User: A lone histidine sits among the arginines and lysines of the site on this target, small ribosomal subunit protein bS20 from Similichlamydia. The binder is an 88-residue minibinder.

Target: MQREEGKKVKKQTSAEKRIVQAEKKRQCNRAAKSRIHTSVRALLSFIQKNEESLASEGLSRVFSLLDKGLKTGLLKKNRVSRVKSKLSKKTHSLKACGV

Starting binder: SEEEYFEFLIDIMAEDIAERIKNKSKKEIKEILRDIIEEDGIGFSEKQIEEIVETLAEILANDPKRPDKKKLKKILREVLEEEKAKAA

A model of the two together, with the target as the first chain:
């Protein structure tokens, strides 16, 4: 009797291990994503306040965290590129005003 | 501000969703949506995320042409803001 759905109900030796390992990876990824979200929030706040120096530093920190997430497989390349592009544009808007 | 961050996330999520849901079934769309919304950490509870995912999946699956980014942002914003209002 062959049922793909029923395989998950057995003692789940291999499948159970993969589920547990995936859950631990997800927990670690959540911490890394929280750092990225915090850094993005900070950057957007500096941009809103027209704090060019802090925004430039914030942009560098966000890029570093995004690159790290890309290396570990936490983030997709296209998503990283989108986030970088949008944040860079917002930060450059400040520099267009600065002298 | 939290509002600017929310709009930024919507913009990112809309692009991710539009790219990932091409040629996907409703069931697959729900899994993709859950991954994106849960992983982006926009402050919703598990119950709220499930409601958002269900609503979005139904809207997207019923669209014979998958929506482009602009339409998807509009849909996302409406659904997410509605869920935020419930939580308040």
């Amino acid at each position: 009797m062959q049922r793909e759905e029923g395989k998950k109900v057995k003692k789940q030796t291999s499948a159970e291990k993969r589920i547990v390992q995936a859950e631990k990876k997800r927990q670690c990824n959540r911490a890394a994503k929280s750092r990225i979200h915090t850094s993005v929030r900070a950057l957007l706040s500096f941009i809103q306040k027209n704090e060019e120096s802090l925004a430039s530093e914030g942009l560098s920190r966000v890029f570093s965290l995004l690159d790290k997430g890309l290396k570990t497989g936490l983030l997709k390349k296209n998503r990283v590129s989108r986030v970088k592009s949008k944040l860079s544009k917002k930060t450059h808007s400040l520099k267009a005003c600065g002298v | 501000s939290e509002e600017e961050y929310f709009e930024f996330l919507i913009d990112i999520m809309a692009e991710d969703i539009a790219e990932r849901i091409k040629n996907k079934s409703k069931k697959e769309i729900k899994e993709i949506l859950r991954d994106i919304i849960e992983e982006d950490g926009i402050g919703f509870s598990e119950k709220q995320i499930e409601e958002i995912v269900e609503t979005l999946a139904e809207i997207l699956a019923n669209d014979p042409k998958r929506p482009d980014k602009k339409k998807l942002k509009k849909i996302l914003r409406e659904v997410l803001e509605e869920e935020k209002a419930k939580a308040a």

What lies around that histidine?

Model: The target's His37 shares a helix with Lys33, Val40, Arg41 and Leu44, while another helix presents Arg79, Arg82, Val83, Lys86 and Leu87. Every structure and outcome here is a computed prediction, not a laboratory measurement.

User: Should the binder mutant with Phe8 to Met and Asp16 to Glu be considered a gain-of-binding variant?

Model: No, predicted binding is neutral, so the start remains the running best. In the binder's first helix, Phe8 rests against the target's Val40, Leu44, Val83, Lys86 and Leu87. Methionine keeps only the last two, but may be long and greasy enough to substitute. Glu16 retains the salt bridge to Arg79 and hydrogen-bonds to its backbone, while merely leaning on Arg82.

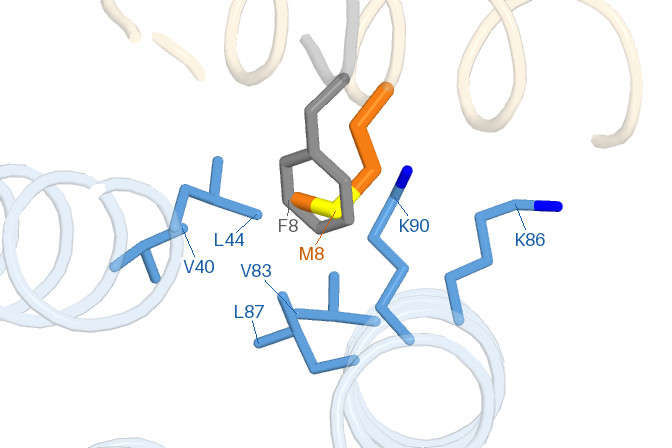
Phe8 to Met near the target's Val40, Leu44 and Leu87, with the old side chain gray, the new one orange and target residues blue. The close-ups each come from a single predicted structure, whose polar contacts are dashed; only those that persist from model to model count as bonds in the text.

User: How does Phe8 to Ala with Glu19 to Asp fare against the running best?

Model: It fares far worse in the prediction, with no dependable placement on the target. Alanine probably leaves the hydrophobic patch under Phe8 uncovered, though shortening Glu19, which pairs with the target's Arg82, could contribute.

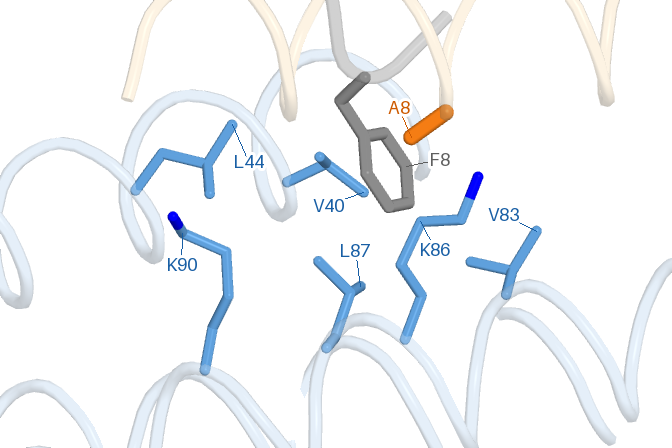
Phe8 to Ala beside the target's Val40, Leu44, Val83 and Leu87.

User: Should I expect Tyr5 to Glu, Leu9 to Thr, Asn23 to Gly and Glu39 to Asp to leave binding intact, or change it?

Model: Expect them to leave it intact; the running best stands. Tyr5, in the first helix, hydrogen-bonds to the target's His37 and lies against Val40, Arg41 and Leu44. Glutamate gives up some packing but keeps the hydrogen bond and pairs with Arg41, which may compensate. Asp39 still pairs with Lys33, and binder positions 9 and 23 have little or no contact either way.

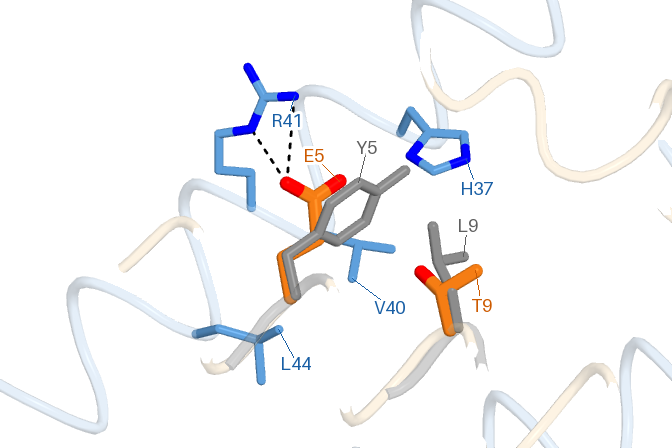
Tyr5 to Glu and Leu9 to Thr near the target's His37, Val40, Arg41 and Leu44.

User: What does Phe8 to Ile do to affinity?

Model: It lowers the predicted affinity, and the model finds no convincing pose. Hydrophobicity alone seems insufficient here: short, branched isoleucine may not reach into the target's patch as phenylalanine or methionine can.

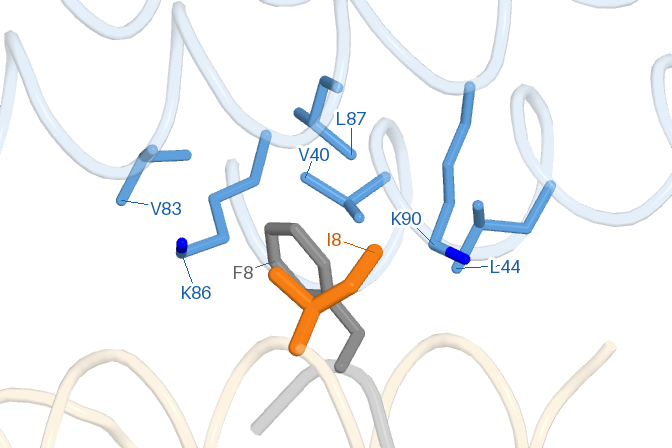
Phe8 to Ile among the target's Val40, Leu44, Val83 and Leu87.

User: Real talk, is Glu2 to Asp with Glu15 to Lys bad news for binding?

Model: No, it's neutral news in the model, and neither is kept. Asp2 preserves the salt bridge to the target's Arg41. Lys15 forfeits the bridges to Arg82 and Lys86 and only brushes Arg82, so those bridges appear dispensable in this mutant.

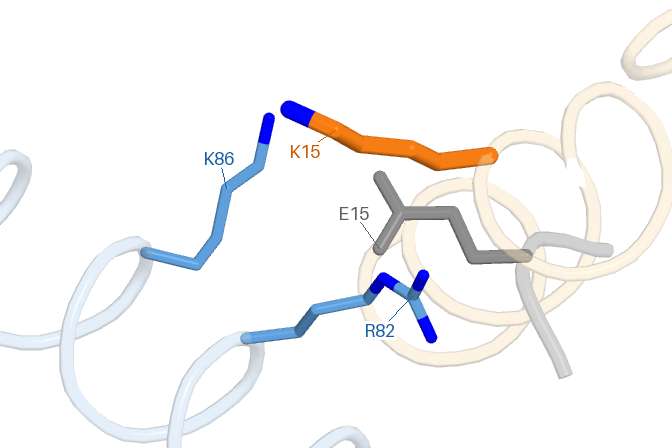
Glu15 to Lys beside the target's Arg82 and Lys86.

User: Are Glu4 to Lys, Tyr5 to Asn, Glu15 to Asp and Lys69 to Arg together expected to increase affinity?

Model: No; a large decrease is expected, and the pose becomes uncertain. Asparagine may be too short to replace Tyr5 across the target's His37 and Leu44, and Lys4 adds positive charge facing a basic surface. With the acid at 15 also shortened and Arg69 still positive, no single mutation can be blamed.

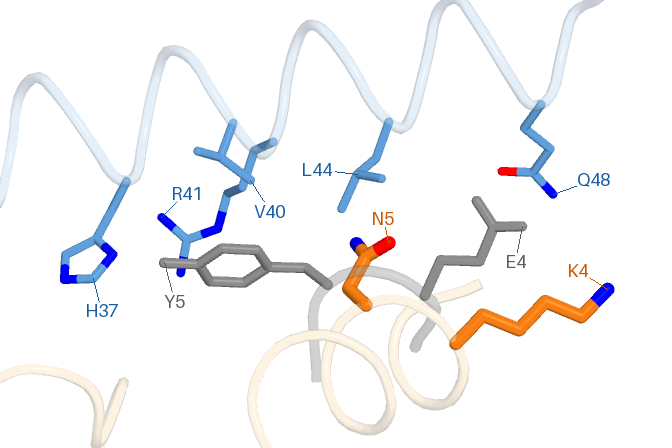
Tyr5 to Asn and Glu4 to Lys, with the mutant laid onto the earlier design's pose near the target's His37, Arg41, Leu44 and Gln48.

User: Does Glu4 to Ala with Glu39 to Asp count as a gain-of-binding variant?

Model: Yes, it gains predicted binding and becomes the running best. Ala4 grazes the target's Leu44, as glutamate did, and also Gln48. In the binder's second helix, Asp39 trades a salt bridge with Lys33 for faint contact with Lys33 and Arg79. These contacts don't explain the gain.

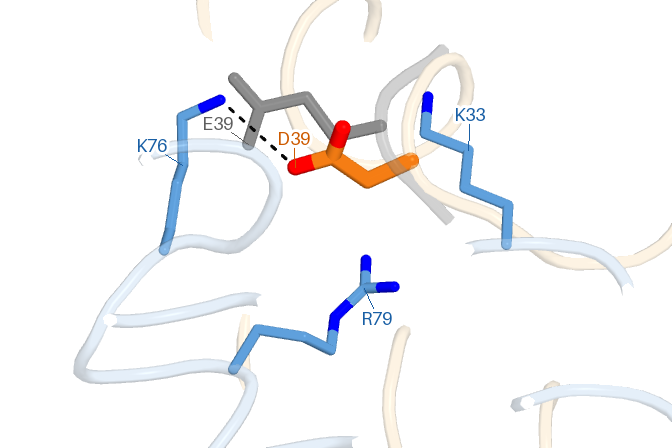
Glu39 to Asp near the target's Lys33, Lys76 and Arg79, with the old binder laid onto the new pose.

User: How does the mutant with Glu38 to Asp, Asp40 to Phe, Ile42 to Val and Gly43 to Asp compare with the running best?

Model: It is predicted to fare better, and all four carry forward. This end of the second helix and the following loop had little contact at these positions. Now the binder's Phe40 packs against the target's His37 and Arg79, and Val42 against Lys33 and His37. Asp38 pairs with Lys33, and Asp43 with Arg41. Covering the histidine while matching nearby charges plausibly helps, but the credit belongs to the set.

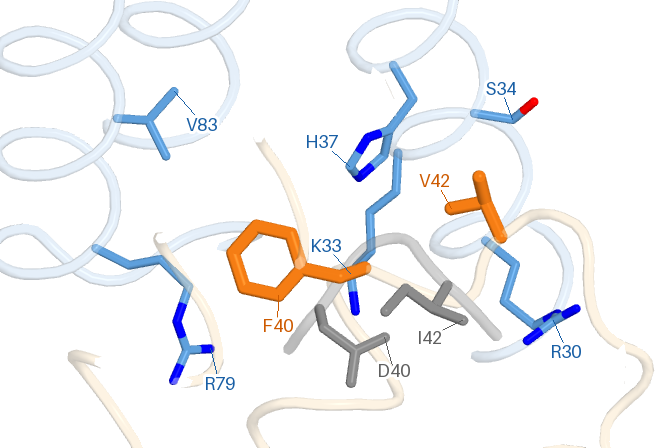
Asp40 to Phe and Ile42 to Val around the target's Lys33, His37 and Arg79.

User: Would Ile12 to Val with Ile37 to Val leave binding intact, or change it?

Model: Change it, for the better by prediction, giving a new running best. In the first helix, Val12 stays against the target's Arg82 and Lys86 but releases Val83, which the binder's Phe40 now reaches. The smaller side chain may make room for the ring. Binder position 37 has no lasting target contact, though an indirect effect is possible.

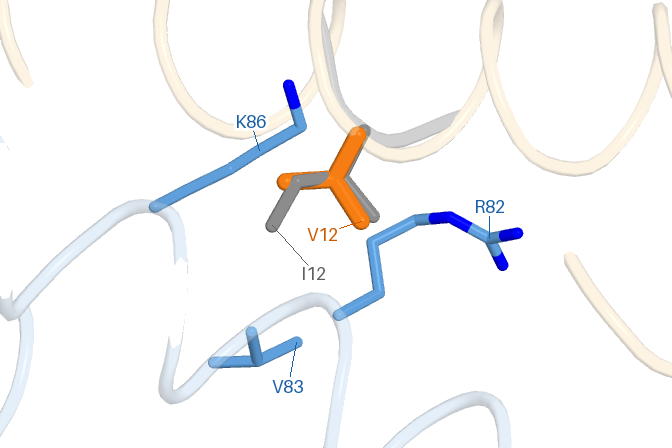
Ile12 to Val beside the target's Arg82, Val83 and Lys86.

User: What does Arg20 to Asn do to affinity?

Model: It raises the predicted affinity and joins the running best. Arg20, late in the first helix, sits close to the target's Arg79. Asparagine makes no steady contact, so the benefit probably comes from removing repulsion. The binder's Asp35 also picks up a salt bridge to Lys76.

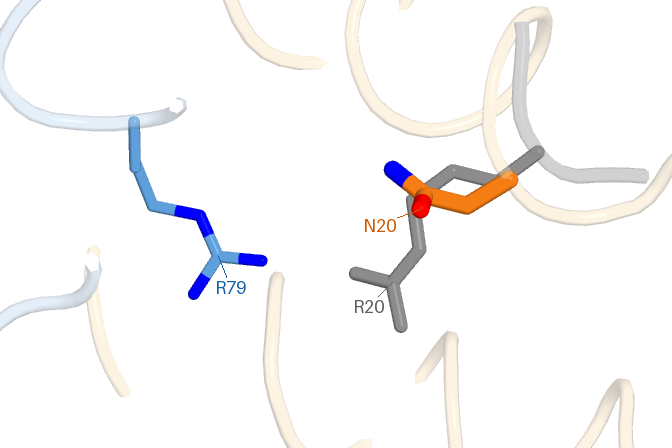
Arg20 to Asn near the target's Arg79.

User: Is Glu46 to Gln bad news for binding?

Model: No, the prediction is neutral, and Glu46 stays. Glutamine, in the third helix, replaces a salt bridge to the target's Arg26 with glancing contact to Arg26 and Arg30, while the binder's Val42 gains a backbone hydrogen bond to Arg30. This outlying charge pair seems optional.

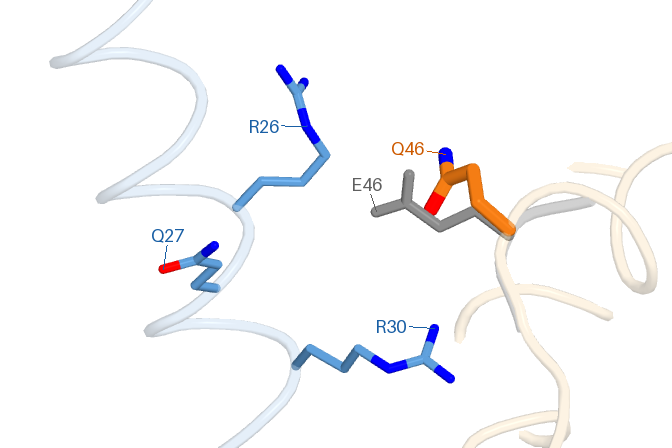
Glu46 to Gln near the target's Arg26, Gln27 and Arg30.

User: Is Asp39 to Glu with Asp43 to Gly expected to increase affinity?

Model: No; a large decrease is expected. In the running best, Asp39 bridges the target's Lys33 and Arg79. The longer glutamate keeps Arg79 and touches Leu75, but loses Lys33. Gly43 drops the bridge to Arg41 and may loosen the loop. Either reversion, or both, could be responsible.

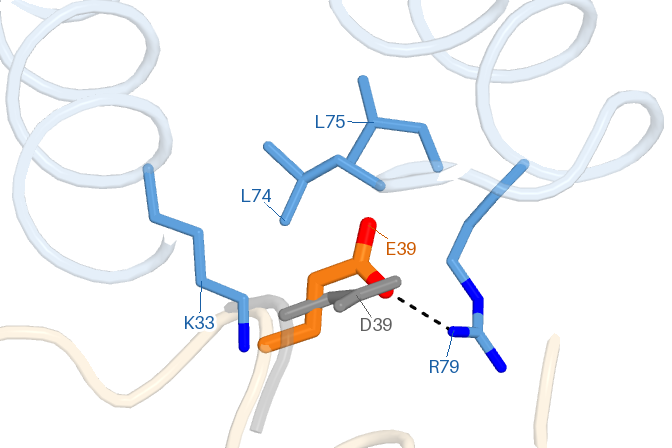
Asp39 to Glu among the target's Lys33, Leu75 and Arg79.

User: Should Asp11 to Val with Val42 to Ser be considered a gain-of-binding variant?

Model: No, it loses predicted binding. Val11, in the first helix, still touches the target's Lys86 but cannot form aspartate's salt bridge. Ser42 stays against Ser34 and His37 but lets go of Lys33. Lost charge pairing and thinner nonpolar packing are both plausible causes.

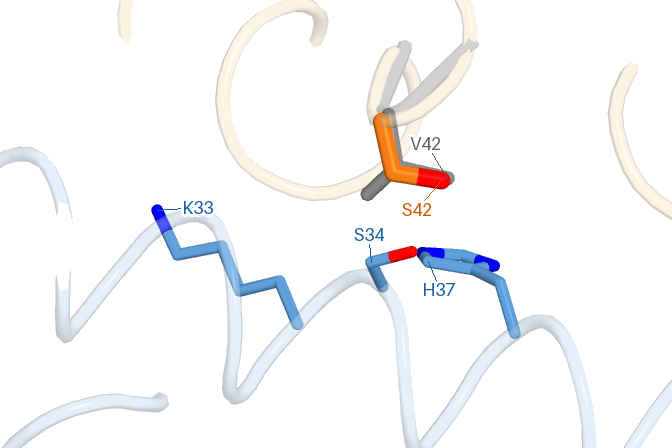
Val42 to Ser beside the target's Lys33, Ser34 and His37.

User: How does Glu15 to Arg with Glu46 to Ala fare?

Model: It fares worse in the model. Arg15 loses the bridges to the target's Arg82 and Lys86 and holds its positive charge against Arg82, whereas the tolerated lysine only brushed it. Ala46 loses the Arg26 bridge. Since glutamine shed that bridge harmlessly, repulsion at 15 is the likelier cause, though it isn't isolated.

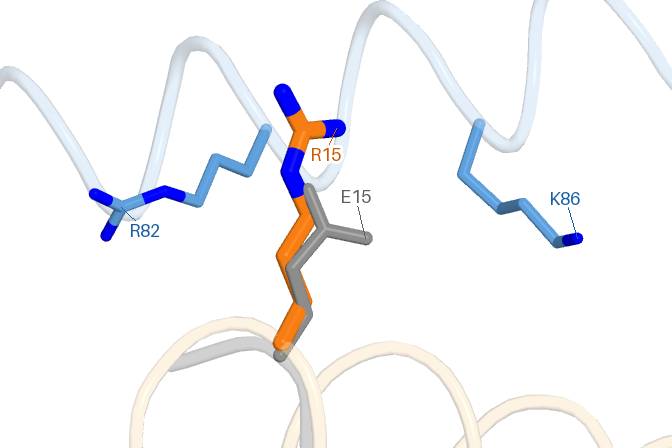
Glu15 to Arg facing the target's Arg82 and Lys86.

User: Should I expect Glu15 to Tyr with Lys69 to Tyr to leave binding intact?

Model: No, expect a large change for the worse. Tyr15 leans on the target's Arg82 without either salt bridge. Tyr69, in the fourth helix, removes a like charge near Lys86 but makes no stable contact. The binder's Asp35, Phe40 and Val42 also lose contacts, so the bulky rings may disturb the wider fit.

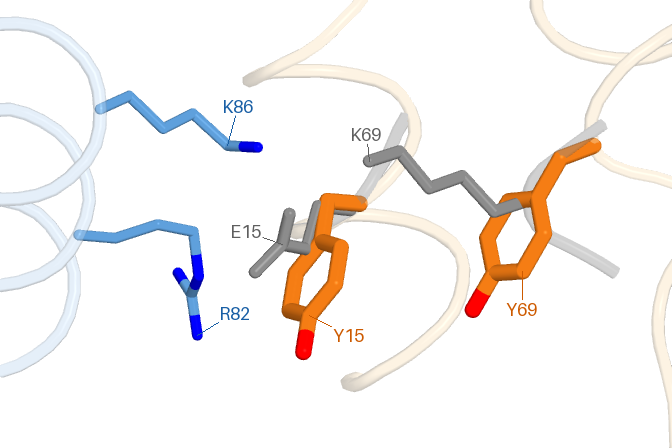
Glu15 to Tyr and Lys69 to Tyr near the target's Arg82 and Lys86.

User: What does Tyr5 to Leu do to affinity?

Model: It lowers the computed affinity. Leucine still packs against the target's Val40, Arg41 and Leu44, but loses His37 altogether. Tyrosine and the tolerated glutamate both hydrogen-bond to that histidine, suggesting this position needs a polar tip with enough reach.

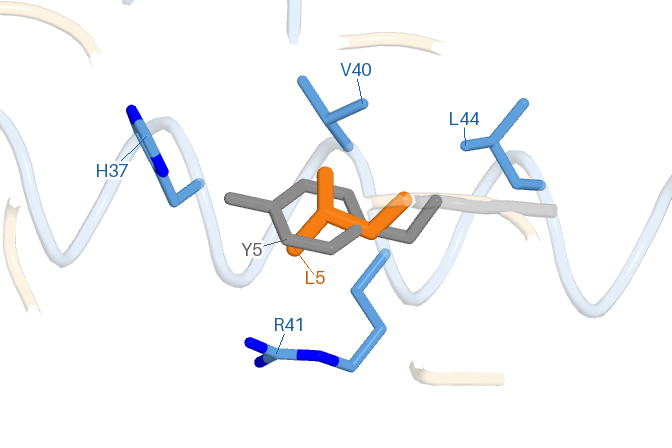
Tyr5 to Leu beside the target's His37, Val40, Arg41 and Leu44.

User: Real talk, is Glu19 to Lys bad news?

Model: No, it's neutral news for predicted binding, and Glu19 stays. A salt bridge with the target's Arg82 becomes a like-charge encounter, perhaps cushioned by the binder's nearby Glu15 and Asp16. This tolerance also points toward Phe8 as the main loss when it changed together with Glu19.

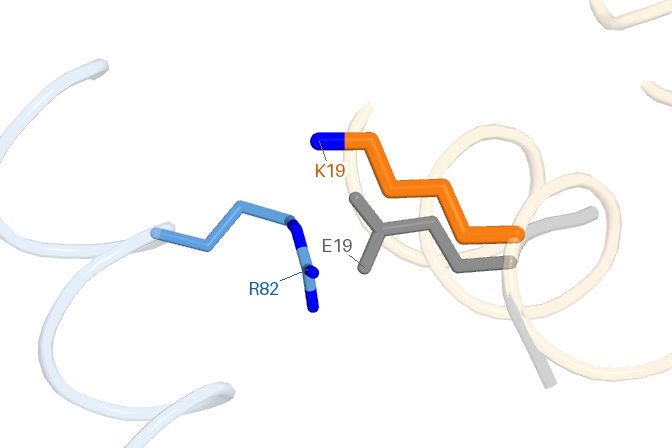
Glu19 to Lys near the target's Arg82.

User: Which design comes out best overall?

Model: The running best after Arg20 to Asn, predicted to bind far better than the start, with a confidently modelled interface. It also carries Ala4, Val12, Val37, Asp38, Asp39, Phe40, Val42 and Asp43.

Final binder: SEEAYFEFLIDVMAEDIAENIKNKSKKEIKEILRDIVDDFGVDFSEKQIEEIVETLAEILANDPKRPDKKKLKKILREVLEEEKAKAA

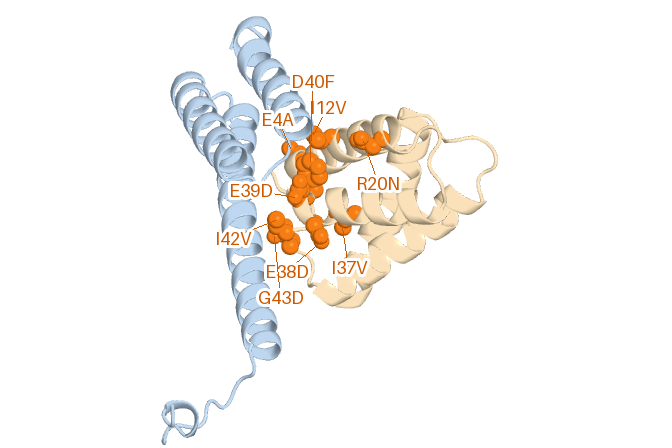
The whole final complex, with the target pale blue, the binder pale orange and side chains that differ from the start as orange spheres.

User: So what does this target want from a binder?

Model: The predictions favor hydrophobic anchors surrounded by acids. Binder position 8 needs a large or long nonpolar side chain, phenylalanine or methionine, for the patch around the target's Leu87. Position 5 favors one that hydrogen-bonds to His37, such as tyrosine. Phe40 and Val42 cover that histidine, with a compact valine at 12 near Val83, though these are supported only in combinations.

Around that core, the favored design places the binder's Asp39 between the target's Lys33 and Arg79, Asp43 by Arg41, Asp35 by Lys76 and Arg79, and Asp11, Glu15 and Asp16 along Arg82 and Lys86. The acids at 19 and 46 look more negotiable. The predictions argue against short side chains at 8, leucine at 5, arginine at 20 and, less certainly, arginine or tyrosine at 15.